# Design review: a nanobody against the active-site face of thioredoxin

## The starting design and how it sits

The target is thioredoxin from Candidatus Methanomassiliicoccus intestinalis, a small redox protein whose active site carries the Trp-Cys-Gly-Pro-Cys motif. The binder is a nanobody, numbered sequentially along the chain shown rather than by an antibody scheme.

Target sequence: MSENAIEISQDNFEKITKENSKLIVDCWAPWCGPCRMMGPIIDNLAVKHAGNVVFGKLNVDDNPVISAKYGISAIPTLLLFKDGEFVTQSVGLMPENEIESWMKNYF

Starting binder sequence: QVQLQESGGGLVQAGGSLRLSCKASGIISSIMYITWYRQAPGKERELVALIDSGGSTITVDSVKGRFTISRDNVQNTVYLEMNNLKPEDTAVYYCNAASFRFKREYWGQGTQVTVSS

Structure prediction before any mutation:
């Protein structure tokens, strides 16, 4: 089991969503300053929740089809998947405790 | 595209207050958030506070309780109210706007804040 956030792309997206019952995807881009702040938070959560919740990272510049599918128009954005299905999203930079509270509403 | 004009910097004694302004113009509907950064001498530029288009704000721990970011949508201006200033707050403060539509950031020229002990 990976203890770190997984790189997600159009090539592995369907597989990752189907193979993991609890998945959170951090949508980001290199030009996005707040995304650089959220990245380490997601890394910490991936380790903390290893074996329970999988965390992934998706570069929206490199993955326009996925970005369009989920209507991403602002970053950072978290996508929440449960049992292979998209459930909800959260837009904007959040501290670690707020992300944990948010995901508990659905997991 | 997007232009940013900062104002309000200056010299202030420790414990004092300043209010920085960042006026945005151009295609401002493309802005998803405005951020204040600062860069102290010999240090990396760091994010200080952010306000998104919906009015939600984030302030980093080092200035939490002392700095407040706010927005006036009529004047298209974002403010950074800085209270109880300390010498370590001395830096050039930069306004930054991020646009998802244009996939880039825009920077102001910066404004110097100097806090004397």
């Amino acid at each position: 089991m990976s203890e770190n956030a997984i790189e997600i792309s159009q090539d592995n997206f369907e597989k990752i969503t189907k193979e993991n019952s609890k998945l959170i995807v951090d949508c980001w881009a290199p030009w996005c300053g707040p995304c650089r702040m959220m990245g380490p938070i997601i890394d910490n959560l991936a380790v903390k929740h290893a074996g329970n919740v999988v965390f992934g990272k998706l570069n929206v510049d490199d993955n326009p089809v996925i970005s369009a599918k989920y209507g991403i128009s602002a970053i950072p954005t978290l996508l929440l998947f449960k049992d292979g299905e998209f459930v909800t999203q959260s837009v904007g930079l959040m501290p670690e405790n707020e992300i944990e509270s948010w995901m508990k509403n659905y997991f | 595209q997007v232009q940013l004009q900062e104002s309000g910097g200056g010299l202030v004694q420790a414990g004092g207050s300043l209010r920085l302004s960042c006026k945005a113009s151009g295609i401002i509907s493309s802005i998803m958030y405005i951020t204040w950064y600062r860069q102290a001498p010999g240090k990396e530029r760091e994010l200080v506070a952010l306000i998104d288009s919906g009015g939600s704000t984030i302030t980093v721990d080092s200035v939490k309780g002392r700095f407040t970011i706010s927005r006036d949508n009529v004047q298209n201006t974002v403010y950074l109210e800085m209270n109880n200033l300390k010498p370590e707050d001395t830096a050039v403060y930069y306004c930054n706007a991020a646009s998802f539509r244009f996939k880039r950031e825009y920077w102001g020229q910066g404004t110097q804040v100097t806090v004397s002990s």

Everything below, structures and outcomes alike, was computed by a structure prediction model; none of it has been tested in the laboratory.

In the starting model, the nanobody covered the active-site loop and the surfaces beside it. From CDR1, binder Met32 lay against target Trp31, Ala74 and Ile75, while Tyr33 sat on Pro34. Framework Leu47 touched Met37. From CDR2, Leu50 met Pro34 and Ile58 met Leu93. CDR3 supplied the rest: Phe100 filled a patch formed by Trp31, Val60, Ile72, Ser73, Ala74 and Ile75; Lys103 lay on Trp31 and formed a salt bridge with Asp61; and Glu105 touched Trp31 and hydrogen-bonded to the backbone of Gly33.

Each candidate was compared with the template, meaning the best-ranked design so far. A candidate became the new template only if it ranked better.

## Arg104 to Phe

The first mutation replaced a charged CDR3 residue with an aromatic one. Arg104 had only a marginal contact with target Trp31, despite its place between Lys103 and Glu105.

The candidate ranked far worse, and the template stayed. The model did not settle on a placement for it, so there are no new contacts to read. One possible reason is that a greasy ring replaced a positive charge in a loop that relies on its polar residues.

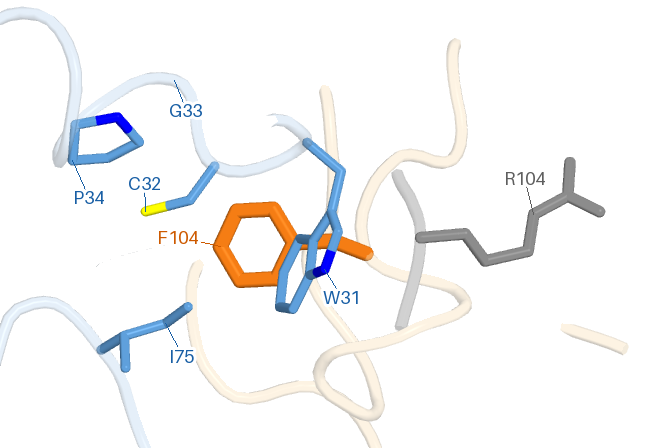
Arg104 to Phe, with the variant laid onto the earlier design's pose: old side chain gray, new one orange, and target residues including Trp31, Gly33 and Pro34 blue. Dashes in these pictures mark polar contacts in a single prediction; only those that persist from model to model count as bonds in the text.

## Ser99 to Gly with Phe100 to Val

This candidate carried two neighboring CDR3 mutations. Ser99 grazed Trp31, whereas Phe100 was the main hydrophobic contact, reaching Trp31, Val60, Ile72, Ser73, Ala74 and Ile75.

It was predicted to bind far worse, so the template was kept. Again the model offered no dependable pose. Valine is much smaller than phenylalanine and probably fills the patch less well, but glycine also changes the loop's freedom, and the pair cannot be separated here.

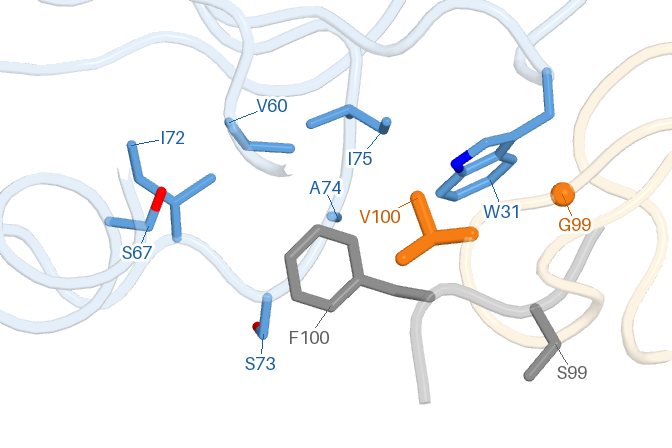
Phe100 to Val and Ser99 to Gly beside target Trp31, Val60, Ile72 and Ile75.

## Lys103 to Leu

Lys103 did two jobs in the template: it lay along target Trp31 and paired its positive charge with Asp61. Leucine keeps some of the bulk but has no charge.

The candidate came out far behind in the prediction and was not carried forward. No reliable arrangement emerged. Losing the partner for Asp61's negative charge is a likely contributor.

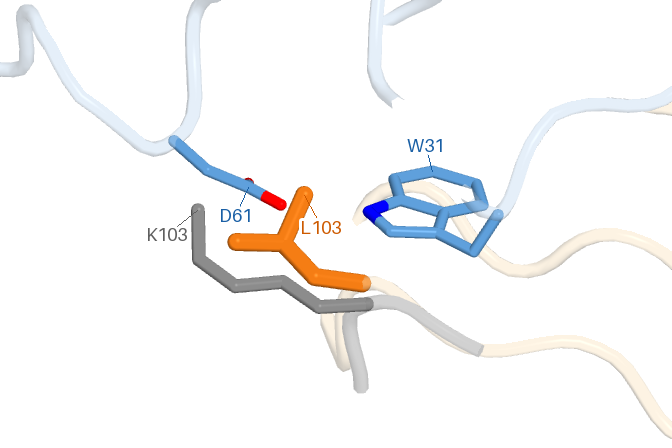
Lys103 to Leu, with the variant laid onto the earlier design's pose, near target Trp31 and Asp61.

## Tyr33 to Ile

In CDR1, Tyr33 rested on target Pro34, next to the active-site cysteine. The mutation exchanged its aromatic ring and hydroxyl for a branched aliphatic chain.

This was expected to be a much weaker binder, and the template did not change. The interface could not be modelled with confidence. The loss of a broad, flat ring that suits a proline surface may be part of the explanation.

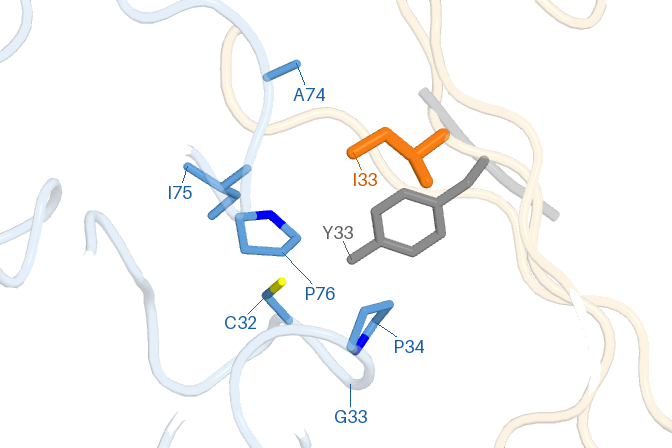
Tyr33 to Ile near target Cys32, Pro34 and Ile75.

## Tyr33 to Met

The same position was tried with methionine, which is longer and more flexible than isoleucine. The contact at stake was again Tyr33 on target Pro34.

The result was another large drop in rank, leaving the template in place. The pose was once more unresolved. Since a flexible chain fared no better than a branched one, the aromatic ring itself seems to be what matters.

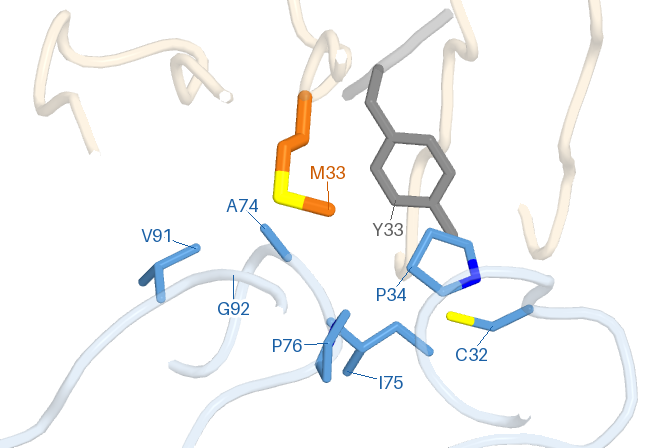
Tyr33 to Met near target Cys32, Pro34 and Ile75.

## Ile58 to Phe

Ile58, in CDR2, touched only target Leu93. Phenylalanine is also hydrophobic, but larger.

The candidate ranked better and became the new template. Phe58 still met Leu93 and now also reached Met37 and Pro95. The likely reason is simple: a bigger nonpolar side chain covers more of a nonpolar surface.

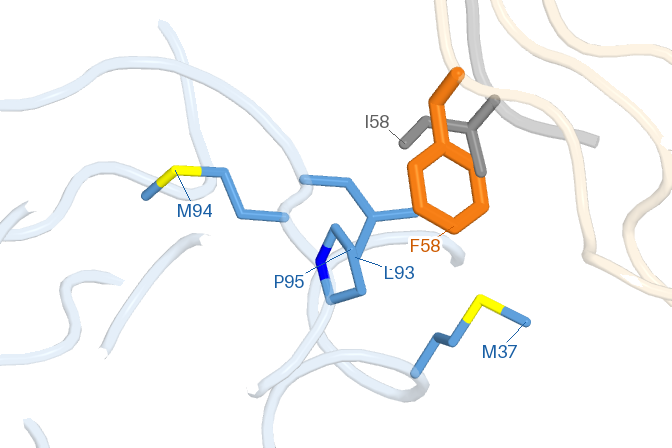
Ile58 to Phe among target Met37, Leu93, Met94 and Pro95.

## Leu50 to Asp

Leu50 in CDR2 lay against target Pro34. This mutation swapped a hydrophobic side chain for a short, negatively charged one.

The candidate was expected to enhance affinity and was carried forward. Asp50 itself made only slight contact with Pro34 and Leu93. Elsewhere, binder Tyr33 gained a contact with Cys32, and Phe58 gained one with Met94. Those neighboring gains may account for the improvement, but the contacts do not show why aspartate would bring them about.

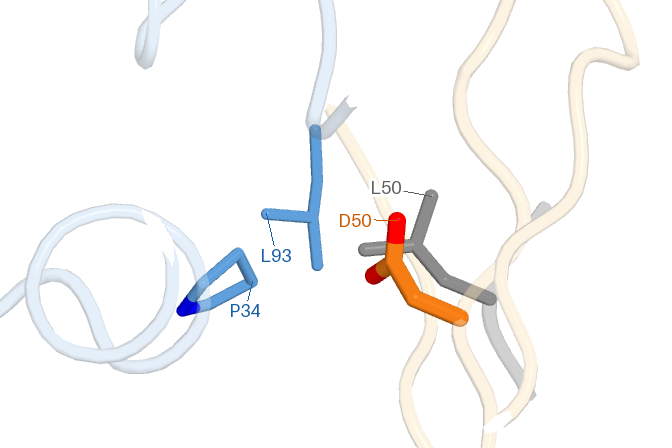
Leu50 to Asp near target Pro34 and Leu93.

## Met32 to Tyr with Lys103 to Tyr

Two tyrosines were introduced together. Met32 had been touching target Trp31, Ala74 and Ile75, and Lys103 still combined contact with Trp31 and a salt bridge to Asp61.

The pair was predicted to bind far worse; the template stayed as it was. No trustworthy pose was available. The missing positive charge at 103 is a plausible cause, although the change at 32 could also have contributed.

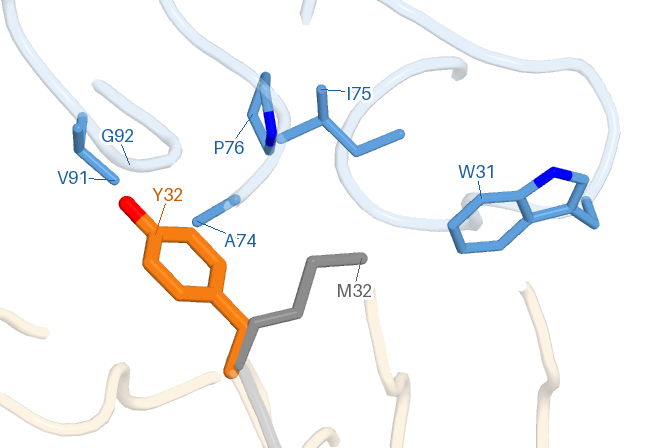
Met32 to Tyr, with the variant laid onto the earlier design's pose, near target Trp31, Ala74 and Ile75.

## Tyr33 to Leu with Lys103 to Arg

Here Tyr33, now touching target Cys32 and Pro34, became leucine, while Lys103 became arginine, which preserves the positive charge.

The candidate ranked far worse and was set aside. This time there was a pose to examine. Arg103 kept both the Trp31 contact and the Asp61 salt bridge, but Leu33 reached only Pro34, and Phe58 lost Met94. The loss of the aromatic ring at 33 is the more visible deficit, though the two mutations were not tested separately.

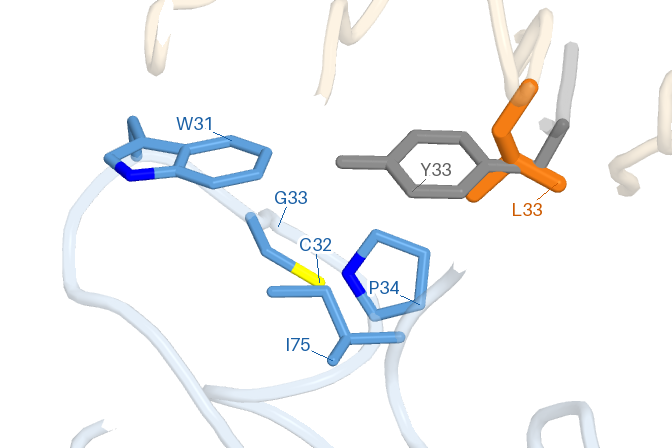
Tyr33 to Leu near target Trp31, Cys32 and Pro34.

## Asp52 to Phe with Phe100 to Tyr

Asp52 in CDR2 only skimmed target Val91 and Gly92. Phe100 was in contact with Val60, Ile72, Ser73, Ala74 and Ile75. The candidate put an aromatic residue at 52 and added a hydroxyl to the one at 100.

It came out ahead in the prediction and became the template. Phe52 now covered Ile75, Pro76, Val91 and Gly92, while Tyr100 held the same contacts as Phe100. The added hydrophobic coverage at 52 could explain the gain, but the tyrosine was not isolated from it.

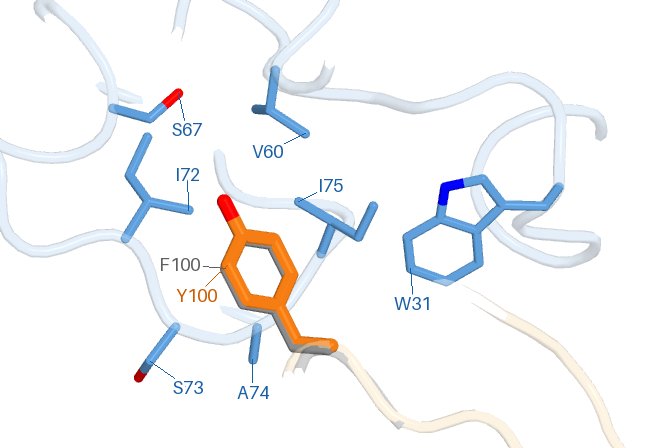
Phe100 to Tyr among target Val60, Ile72, Ser73, Ala74 and Ile75.

## Phe52 to Ser

This mutation tested the newly introduced Phe52, with its contacts to target Ile75, Pro76, Val91 and Gly92, by replacing it with a small polar residue.

The predicted ranking was essentially unchanged, and Phe52 was retained. Ser52 only brushed Val91 and Gly92. Asp50 gained contact with Pro34, while framework Val60 of the binder lost Met37. The broad contacts of Phe52 therefore seem to be worth less than they look.

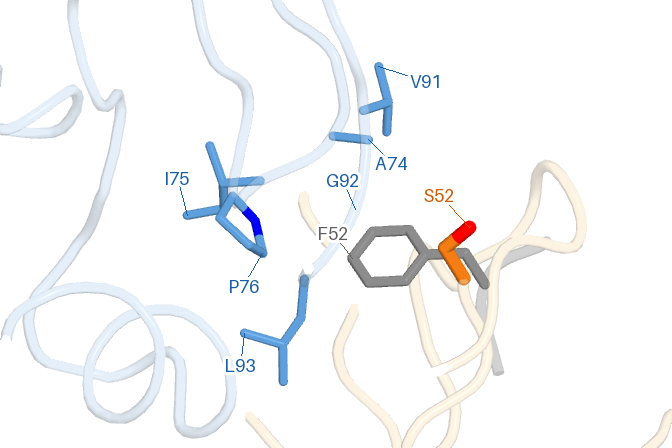
Phe52 to Ser near target Ile75, Pro76, Val91 and Gly92.

## Glu105 to Ile

Glu105 touched target Trp31 and made a hydrogen bond to the backbone of Gly33. Isoleucine can offer hydrophobic contact but no such bond from its side chain.

The candidate ranked worse, so glutamate remained. Ile105 still lay on Trp31, but the hydrogen bond was gone, which is the most likely reason for the decline.

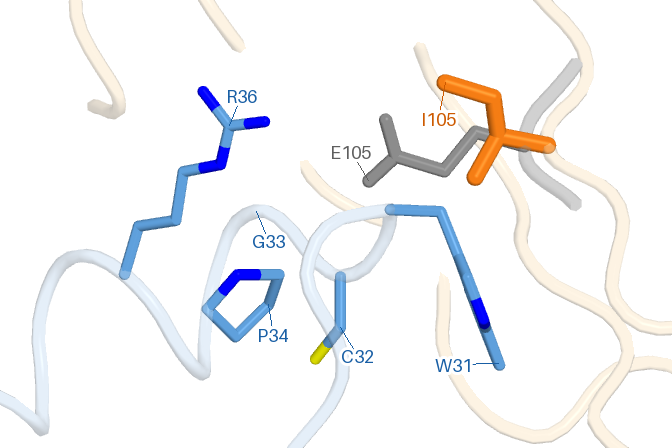
Glu105 to Ile near target Trp31, Cys32 and Gly33.

## Tyr100 to Trp

Tyr100 occupied the patch of target Val60, Ile72, Ser73, Ala74 and Ile75. Tryptophan is larger but still aromatic.

There was no meaningful change in predicted rank, and the template kept tyrosine. Trp100 retained all of those contacts except Ala74. The patch appears to accept either ring without rewarding the extra size.

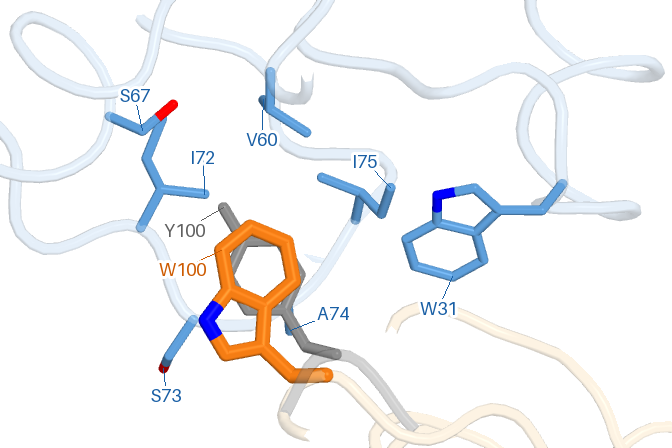
Tyr100 to Trp among target Val60, Ile72, Ser73, Ala74 and Ile75.

## Ala98 to Ile with Tyr100 to Leu

Ala98, at the start of CDR3, made only a faint contact with target Trp31; Tyr100 held its usual patch. Both became branched aliphatic residues.

The candidate was expected to be a far weaker binder and was not adopted. Ile98 gained Cys32 and Pro34, but Leu100 kept only Ser73 from the old patch and added Trp31. Nearby, Met32 lost Trp31 and Tyr33 exchanged Cys32 for Pro76, while Phe52 traded Ile75 for Ala74. The added bulk at 98 may have shifted the loops, but the smaller residue at 100 could be equally responsible.

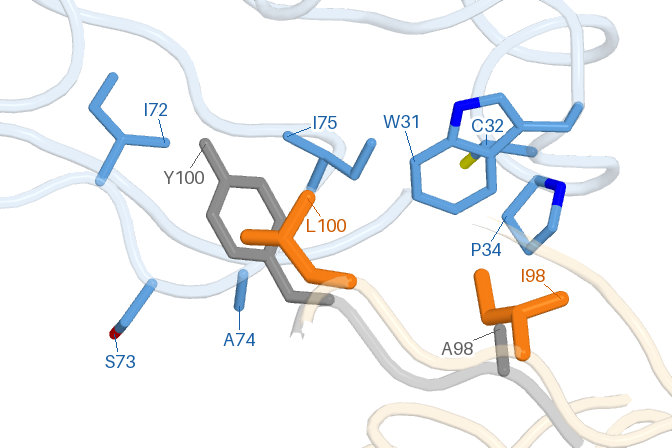
Tyr100 to Leu and Ala98 to Ile near target Trp31, Cys32, Pro34 and Ser73.

## Tyr100 to Arg

The tyrosine at 100, still set against target Val60, Ile72, Ser73, Ala74 and Ile75, was exchanged for a long, positively charged side chain.

This candidate was predicted to bind worse, and the template was unchanged. Arg100 had only light contact with Ile72 and Ser73, although Lys103 gained contact with Asp61. A charged group is probably a poor substitute for an aromatic ring on this largely nonpolar patch.

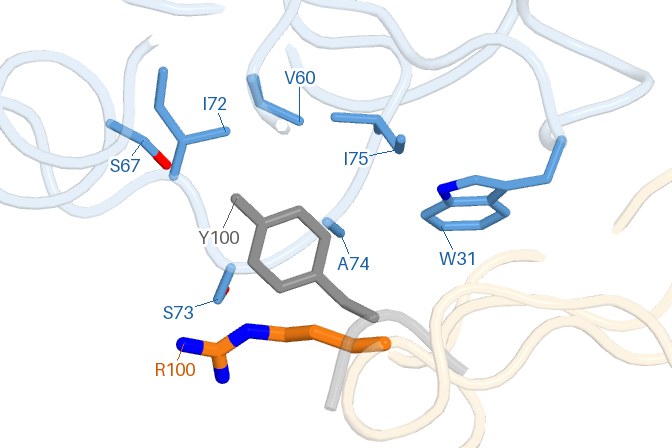
Tyr100 to Arg among target Val60, Ile72, Ser73 and Ile75.

## Ala98 to Gly

Ala98 had little to lose: a slight contact with target Trp31. Glycine removes even its methyl group.

The candidate ranked better and became the template. Gly98 had no steady contact with the target, so direct contact does not explain the gain. Greater backbone freedom in CDR3 is one possibility.

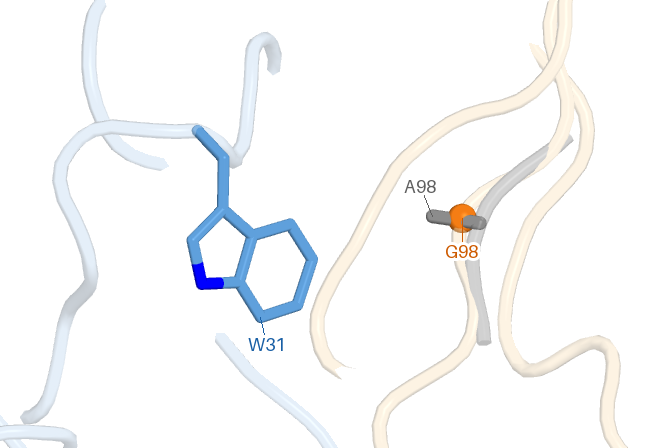
Ala98 to Gly near target Trp31.

## Tyr100 to Ala

With Gly98 in place, Tyr100 was cut back to alanine, putting its contacts with target Val60, Ile72, Ser73, Ala74 and Ile75 at stake.

The candidate came out behind in the prediction, and tyrosine was kept. Ala100 made only weak contact with Trp31 and Ser73. The side chain is probably too small to fill the patch.

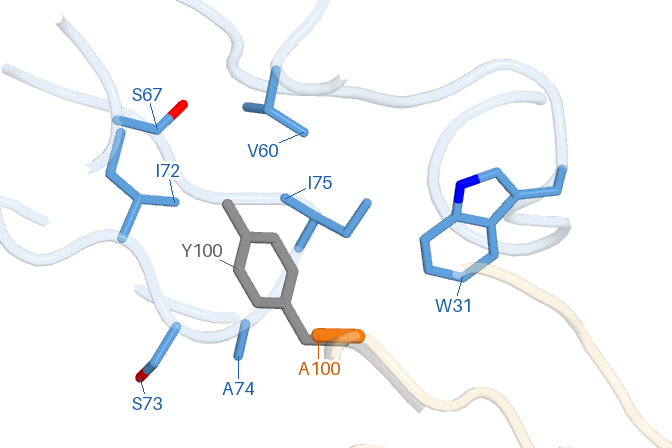
Tyr100 to Ala among target Val60, Ile72, Ser73, Ala74 and Ile75.

## The best design

The best design was the template carrying Asp50, Phe52, Phe58, Gly98 and Tyr100. It ranked far better than the starting design, with a confidently predicted interface.

Final binder sequence: QVQLQESGGGLVQAGGSLRLSCKASGIISSIMYITWYRQAPGKERELVADIFSGGSTFTVDSVKGRFTISRDNVQNTVYLEMNNLKPEDTAVYYCNAGSYRFKREYWGQGTQVTVSS

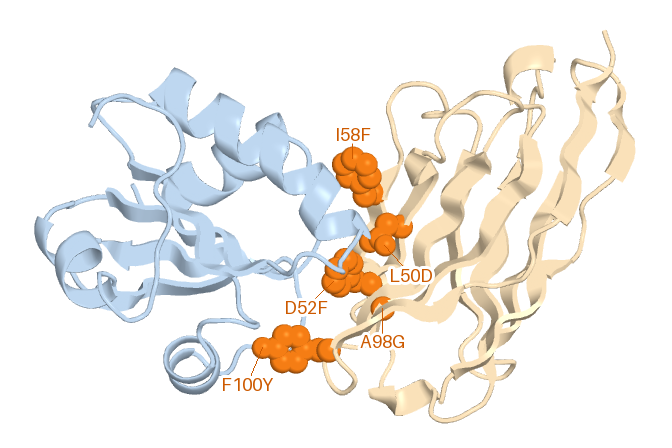
The whole final complex, with the target pale blue, the binder pale orange, and the side chains that differ from the start shown as orange spheres.

## What this target wants from a binder

The predictions favor an aromatic residue at binder position 100, set against target Val60, Ile72, Ser73 and Ile75. Tyrosine and tryptophan ranked alike; alanine and arginine ranked worse. Valine and leucine also fell behind, but each came with a second mutation.

At 33, they favor keeping tyrosine against Cys32 and Pro34. Isoleucine and methionine failed to match it alone, as did leucine in a pair. At 58, phenylalanine is preferred to isoleucine, giving wider cover over Met37, Leu93, Met94 and Pro95.

Polar groups matter around the active-site loop. Keep Glu105 for its hydrogen bond to the Gly33 backbone. Keep Lys103 too: leucine was much worse there, while arginine preserved the contacts but was tried only alongside a loss at 33. The final model lists Lys103 on Trp31 without the Asp61 salt bridge, so the value of that bridge remains uncertain. Avoid phenylalanine at 104.

Two preferences are less easily explained: aspartate over leucine at 50, and glycine over alanine at 98. Bulk at 98 looks risky, though isoleucine was tested only with a change at 100. Position 52 seems tolerant, since phenylalanine and serine ranked about the same. The broader lesson is to protect the aromatic and polar anchors first, and not to assume that more contact always means a better prediction.